# Mutating a minibinder against a Pedobacter DUF2442 protein

The target is a DUF2442 domain-containing protein from Pedobacter.

Target sequence: MGKIEEPWEPFDIQVLIEGKWERLLVIPDREEPKYELFDQQTSVGLVWPEKTAQGKVWCAEGLIAKALVDQAGEQIDQYYLNKPE

Starting minibinder: SFLLDVNRRAAEPVMRAVADEESYEDVSEGSIEALIDEMARIIRDAARRNGVSAEEVFQSVATFFRAIQPRLRISRRSLERFLDRLRRRVRAA

Predicted starting complex, target first:
């Protein structure tokens, strides 16, 4: 998703954590399609898509729950899908 | 909250300026001055709107920029120089 044609810009996403909607700030990497997630100034993890035989999956580094990784990946995909061309 | 919005708004022009360069160190001095002016305005406006000191907002932005430094293609030394210049501009008004 971090292709050369996509704007390299910060954005926020909303995720559901323990019944509460929380905002996370997303900082895309410049070089690779990797996205670091921040709760205010604190990194909560780095996520990225990978292709598998079964399709696209979202992977993570850091102390981030799998359910949060999947939500973040979906929200990141939606952000770029909703961008005007 | 408002600090998330400030951090996002502060990061946006810096990332835009670096997007067309191999690194921050290749950005022209004129562009850096414009970034500092814009970011100082963002910081001071947020402080005024939310009833907190400009220094407090600056410290939040600085902490955030240090955390995202690996994504910005900027050396630690250049980042600290940039933040020092920004702090001075925030204080100068």
């Amino acid at each position: 998703m971090g292709k050369i044609e996509e704007p390299w810009e910060p954005f926020d996403i909303q995720v559901l954590i323990e019944g509460k909607w929380e905002r996370l700030l997303v900082i895309p990497d410049r070089e690779e399609p990797k996205y670091e997630l921040f709760d205010q100034q604190t990194s909560v993890g780095l996520v990225w898509p990978e292709k598998t035989a079964q399709g696209k999956v979202w992977c993570a580094e850091g102390l981030i729950a799998k359910a949060l990784v999947d939500q973040a990946g979906e929200q990141i995909d939606q952000y770029y899908l909703n961008k005007p061309e | 909250s408002f600090l998330l919005d400030v951090n996002r708004r502060a990061a946006e022009p810096v990332m835009r300026a670096v997007a067309d360069e191999e690194s921050y160190e290749d950005v022209s001095e004129g562009s850096i001055e414009a970034l500092i002016d814009e970011m100082a305005r963002i910081i001071r406006d947020a402080a005024r709107r939310n009833g907190v000191s400009a220094e407090e907002v600056f410290q939040s932005v600085a902490t955030f920029f240090r955390a995202i430094q690996p994504r910005l293609r900027i050396s630690r030394r250049s980042l600290e120089r940039f933040l020092d210049r920004l702090r001075r501009r925030v204080r100068a008004a």

All structures and changes in binding described here come from computation, not from measurement.

## Helix 1 and the target's N-terminal stretch

The first variant, N7I/R8W/V18W/L72M, is predicted to weaken binding sharply. In the starting design, binder R8 lies across the target's P10, F11 and L25, binder V18 and L72 meet the target's W8, and binder N7 grazes L25, Q40 and Q41. The variant cannot be placed reliably on the target. Two new tryptophans may crowd the interface, but the mutations cannot be judged separately, and the start remains the working design.

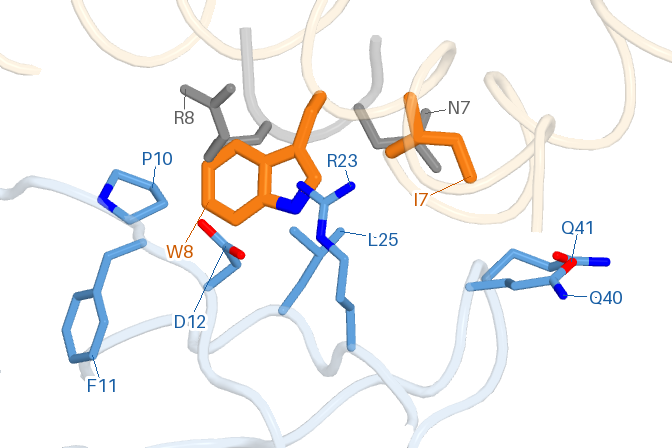
Binder mutations R8W and N7I near target P10, F11, L25 and Q41, with old side chains in gray, new ones in orange and target residues in blue. Dashes in these pictures mark polar contacts in a single prediction; a bond that most other predictions lack is treated as absent in the text.

E12D leaves predicted binding about the same. Binder E12 rests against the target's P10, close to the like-charged E9. The shorter aspartate keeps the P10 contact and sits clear of E9, but simply pulling the negative charge back brings no evident gain, so E12 stays.

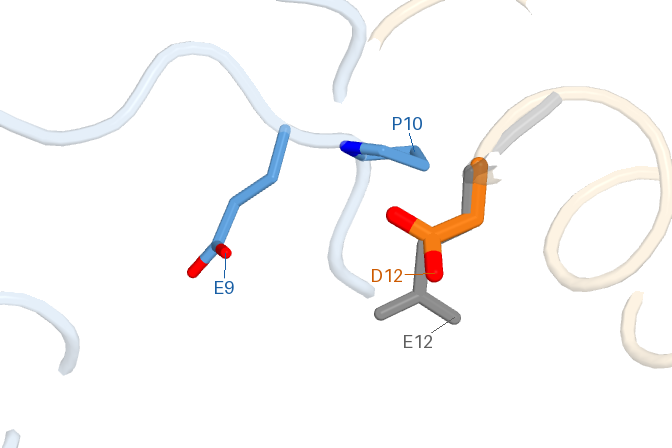
Binder mutation E12D beside target E9 and P10.

With M15L/A19V/E22I/R71I, predicted binding drops steeply and no dependable complex emerges. Binder M15 had covered the target's W8, E9 and P10, while A19 and, faintly, E22 met its R30. Binder R71, on helix 3, had formed salt bridges with target D29 and E36. Isoleucine cannot make those bridges, a plausible cost, though any of the four mutations could contribute.

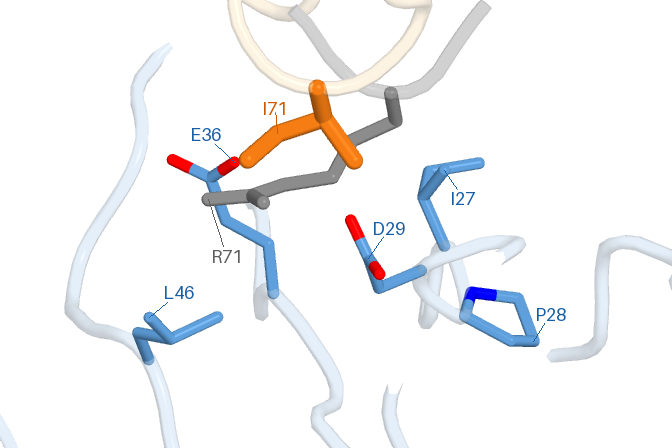
R71I overlaid on the working design's pose, with target I27, D29 and E36.

L72F makes no appreciable difference to predicted binding. The phenylalanine leans on the target's W8 just as the leucine does, so this spot seems to accept either hydrophobic side chain. Elsewhere, binder R8 gains a salt bridge to target D12, and binder V18 loses its backbone hydrogen bond to target R30. The working design keeps L72.

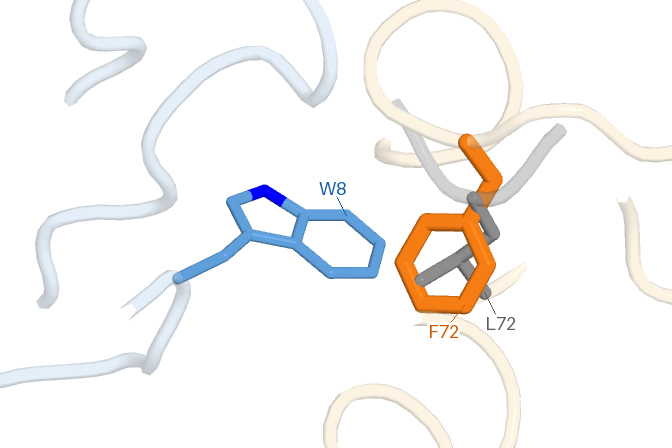
Binder mutation L72F next to target W8.

## The target's strands and the surrounding loops

L4V/R8M/E12Q/A67F is predicted to weaken binding severely. Binder L4 normally nestles among the target's D12, R23, L24 and L25, and valine has less reach. Methionine removes the charge of binder R8, glutamine neutralizes E12, and phenylalanine adds bulk where A67 only brushes target F38 and Q41. Without a trustworthy model of the complex, these remain possible causes.

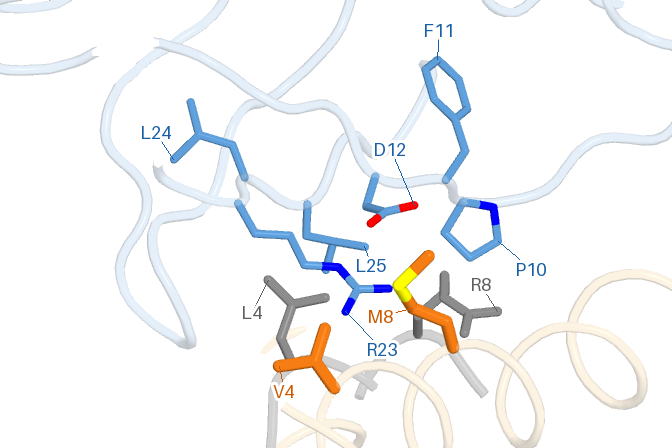
Binder mutations R8M and L4V among target P10, F11, D12, R23, L24 and L25.

Predicted binding is essentially unchanged by R49A. This position is on helix 2, where neither arginine nor alanine makes lasting contact with the target. A hydrogen bond appears elsewhere, between binder S60 and target Q41, but the variant is no better overall and is set aside.

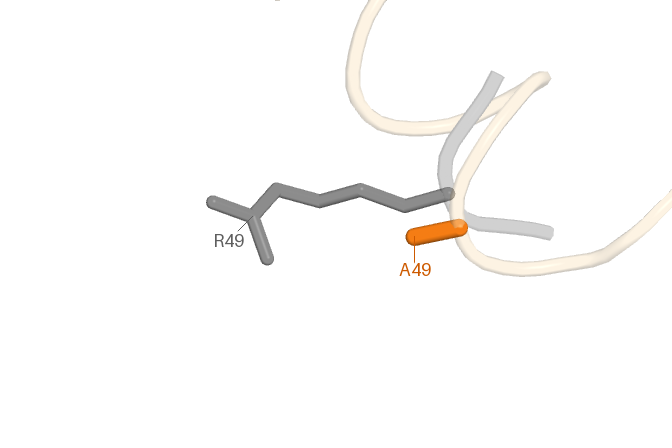
Binder mutation R49A, with no target residue near enough to be drawn.

Combining M15Q/D20Y/F64Y/R71Y greatly weakens predicted binding and leaves the binder's placement uncertain. Binder F64 had sat against the target's L25, I27, F38 and Q41, a mostly hydrophobic patch that may not welcome tyrosine's hydroxyl. The variant also puts a polar amide at M15 and removes the charge that pairs R71 with target D29 and E36. Binder D20 had no regular contact to lose. No single cause can be picked out.

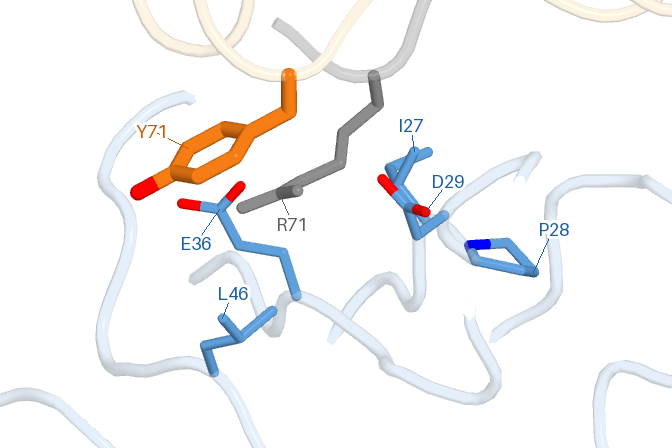
R71Y superimposed on the working design's pose, near target I27, D29 and E36.

A19W is predicted to bind about as well as the working design. Binder A19 offers a backbone hydrogen bond to the target's R30, whereas tryptophan spreads over target K3, W8 and R30. That hydrogen bond goes, as does the one from binder E21 to R30. The added surface may merely offset those losses, and A19 stays.

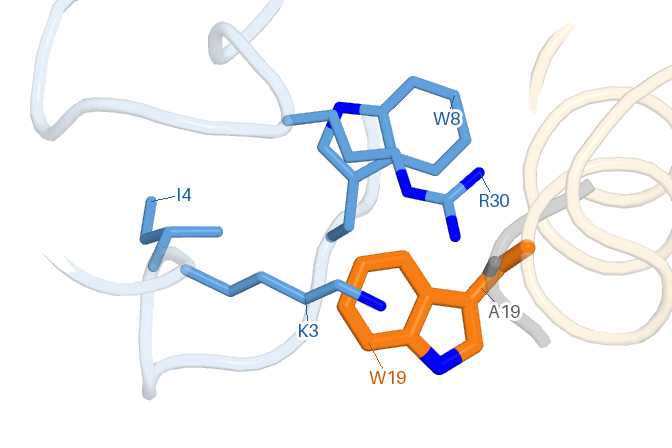
Binder mutation A19W with target K3, I4, W8 and R30.

For D5E/A11V/E22A/F64W, the prediction is much weaker binding, with no credible arrangement of the two proteins. Binder D5 had formed a salt bridge with target R23, A11 had fitted against P10, and E22 had skimmed R30. Valine at 11 and tryptophan at 64 both add bulk where the proteins already touch, so crowding is a reasonable but untested explanation.

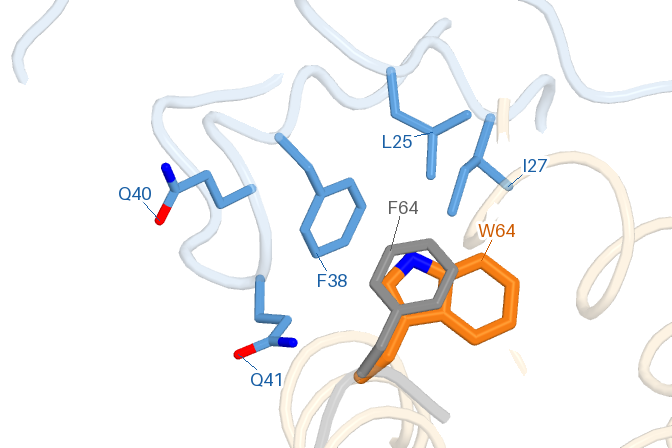
Binder mutation F64W facing target L25, I27, F38 and Q41.

S1Q has no real effect on predicted binding. At the binder's N-terminus, serine and glutamine alike make only glancing contact with the target's R23 and Q40. The longer side chain finds no new partner and is not adopted.

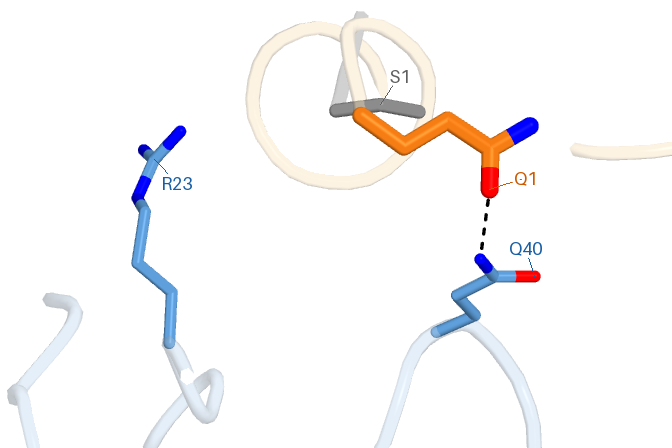
Binder mutation S1Q near target R23 and Q40.

R8Q, on its own, is predicted to weaken binding drastically. Binder R8 stretches over the target's P10, F11 and L25, and with glutamine there the complex no longer takes a reliable shape. Arginine probably suits this site by combining a long, partly nonpolar side chain with a positive tip near target D12. Its loss may also account for the earlier results with R8W and R8M, although those came with other mutations.

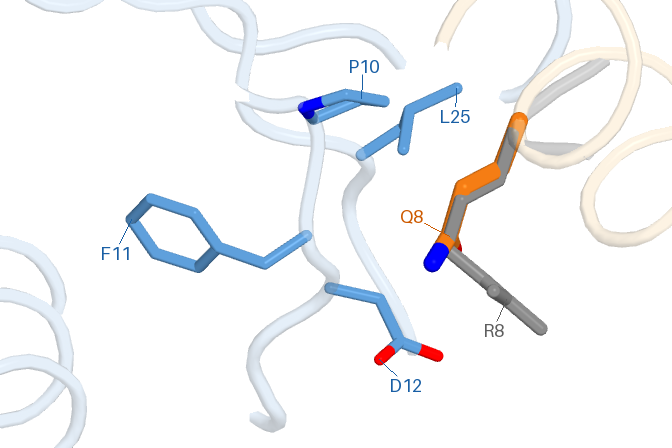
R8Q laid over the working design's pose, with target P10, F11, D12 and L25.

F64L is predicted to strengthen binding. Leucine keeps the phenylalanine's contacts with the target's L25, F38 and Q41 while giving up I27. Nearby, binder A67 settles against target F38, and binder R71 shifts its nonpolar contact from I27 and D29 to E36 while keeping its salt bridges. A smaller hydrophobic residue may let helix 3 seat more comfortably, which would also fit the poor showing of the variants carrying tyrosine or tryptophan here. This variant becomes the working design.

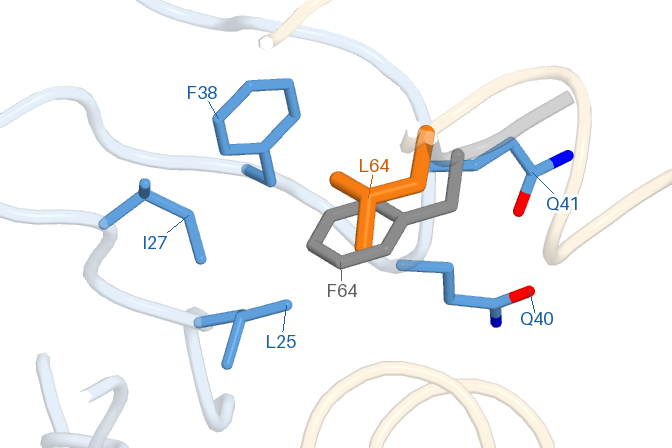
Binder mutation F64L against target L25, I27, F38 and Q41.

## Where helices 1 and 3 meet the target

R8P/S60L/A67P/I68L brings a large fall in predicted binding. In the working design, binder R8 covers target P10, F11 and L25, S60 hydrogen-bonds to Q41, A67 touches F38, and I68 meets I27 and F38. The variant adopts a different pose in which none of the mutated positions holds a consistent contact. Proline lacks the backbone NH that a helix needs, so placing one in each binding helix likely distorts the surface they present.

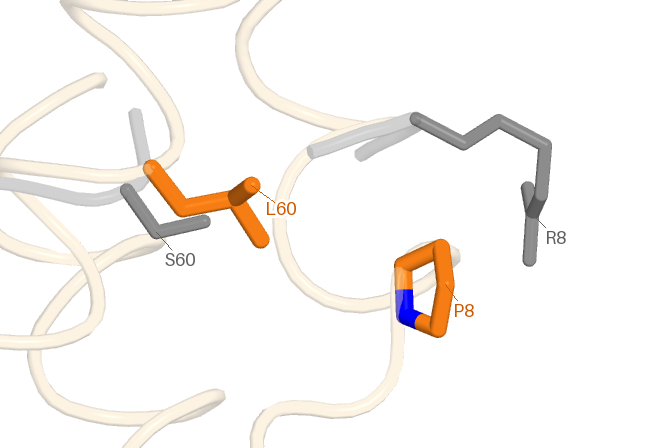
R8P and S60L, with the previous binder overlaid on the variant's pose and no target residue close enough to draw.

Binding is also predicted to be far weaker with L3P/N7R/V18A/S60K, which yields no convincing complex. Binder L3 had touched the target's Q40, and V18 its W8, so proline and alanine both alter hydrophobic contacts. Long, charged side chains replace binder N7 and S60, both near target Q41, where there may be too little room. The individual effects cannot be untangled.

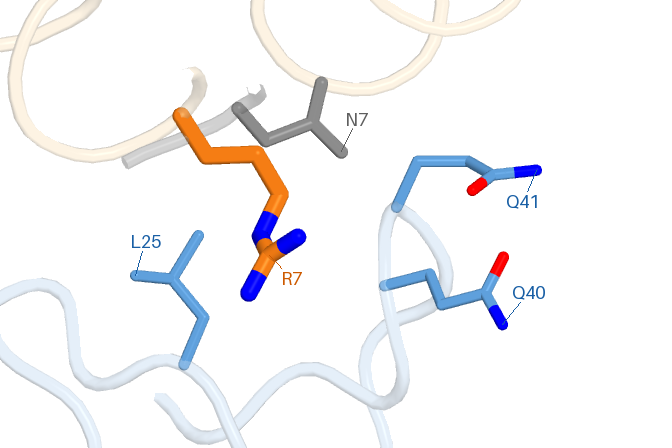
N7R placed on the working design's pose, beside target L25, Q40 and Q41.

E12R/I32V/F58Y/Q69R strengthens predicted binding. Binder R12 keeps the contact with the target's P10 and adds a salt bridge to E9, placing a positive charge where the negative E12 used to be. Binder positions 32, on helix 2, and 58 and 69, on helix 3, have no persistent target contact before or after. The salt bridge is the most visible explanation, but E12R is never tested alone, and the others could act through the binder's fold. All four mutations join F64L in the working design.

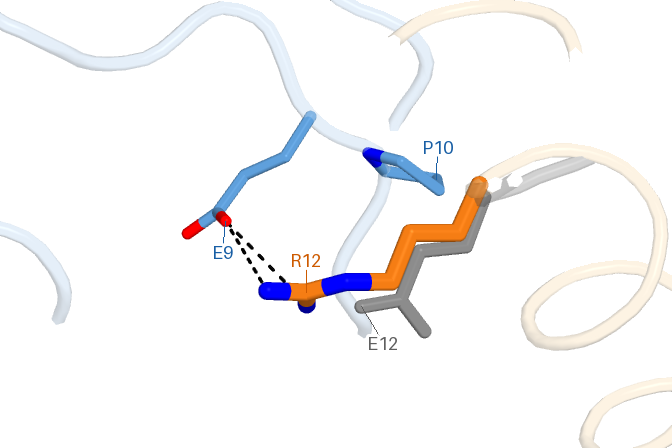
Binder mutation E12R alongside target E9 and P10.

S1N is predicted to weaken binding. Like serine, asparagine only grazes the target's R23 and Q40. Farther off, binder S60 loses its hydrogen bond to target Q41, and binder R71 gains contact with D29. The local contacts do not explain the decline, especially since glutamine was tolerated here in the starting design. S1 is retained.

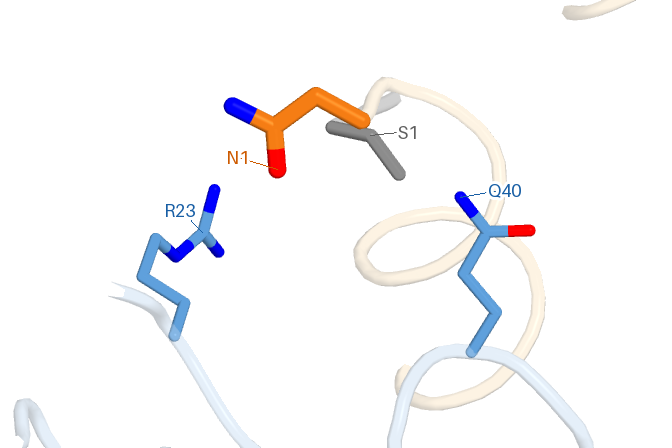
Binder mutation S1N close to target R23 and Q40.

The single mutation N7S causes a steep loss of predicted binding, and the binder's position becomes uncertain. Binder N7 makes only light contact with the target's L25, Q40 and Q41, which hardly accounts for so large an effect. The earlier variants with isoleucine or arginine here also fared badly, so asparagine's particular size and polarity may matter. It stays in the working design.

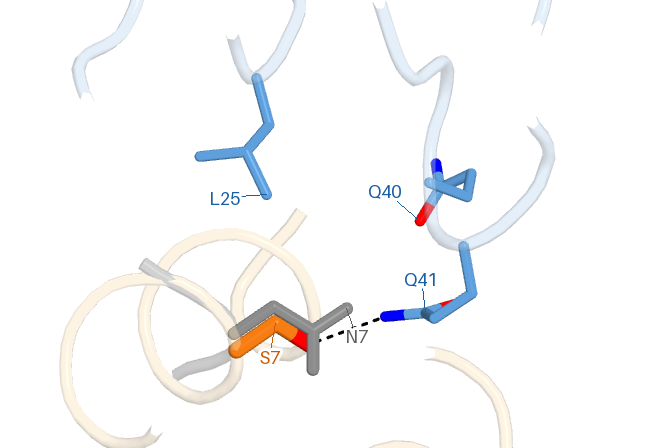
Binder mutation N7S near target L25, Q40 and Q41.

A11T/E22T/R71K/L72F is predicted to weaken binding substantially, giving no reliable bound structure. Threonine adds a branch where binder A11 meets target P10, while binder E22 and L72 had only slight contact with target R30 and W8, respectively. Lysine keeps the charge of binder R71 but lacks the broad guanidinium group that bridges target D29 and E36. L72F was neutral alone in the starting design, which points toward the other mutations without identifying one. The variant is dropped.

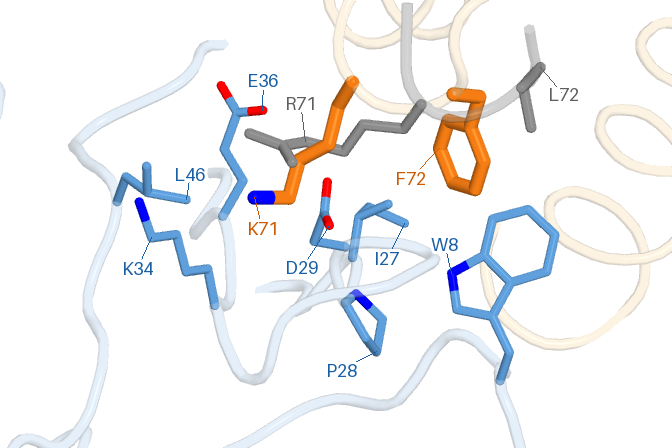
R71K and L72F overlaid on the working design's pose, with target W8, I27, D29 and E36.

## The interface as a whole

The best design carries E12R/I32V/F58Y/F64L/Q69R. It is predicted to bind much more strongly than the start, and its interface is modelled with confidence.

Final minibinder: SFLLDVNRRAARPVMRAVADEESYEDVSEGSVEALIDEMARIIRDAARRNGVSAEEVYQSVATLFRAIRPRLRISRRSLERFLDRLRRRVRAA

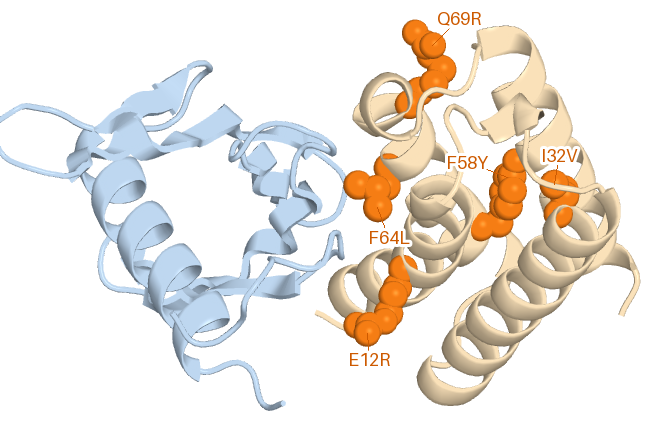
The final complex, with the target in pale blue, the binder in pale orange and side chains that differ from the start as orange spheres.

The predictions favor a binder that covers the target's exposed hydrophobic residues with two intact helices. On helix 1, L4 meets target L24 and L25, the small A11 fits against P10, and M15 and V18 cover W8. On helix 3, L64, A67 and I68 share the patch formed by target L25, I27 and F38. Position 64 does better with leucine than with phenylalanine.

Around this core, the models favor complementary charges. Binder D5 pairs with target R23, R12 with E9, R71 with D29 and E36, and R73 with E31. The evidence for R12 and R71 comes from combined mutations, and D5 is likewise never changed alone, while R73 is untested. Single mutations give firmer support for keeping arginine at binder position 8 and asparagine at 7.

The predictions argue against shortening those two side chains, putting proline in the binding helices, or adding bulk at several existing contacts at once. Larger aromatic residues at binder positions 19 and 72 are tolerated but bring no predicted gain. This target appears to prefer modestly sized hydrophobic side chains on its strands, with arginines reaching the acidic residues around them.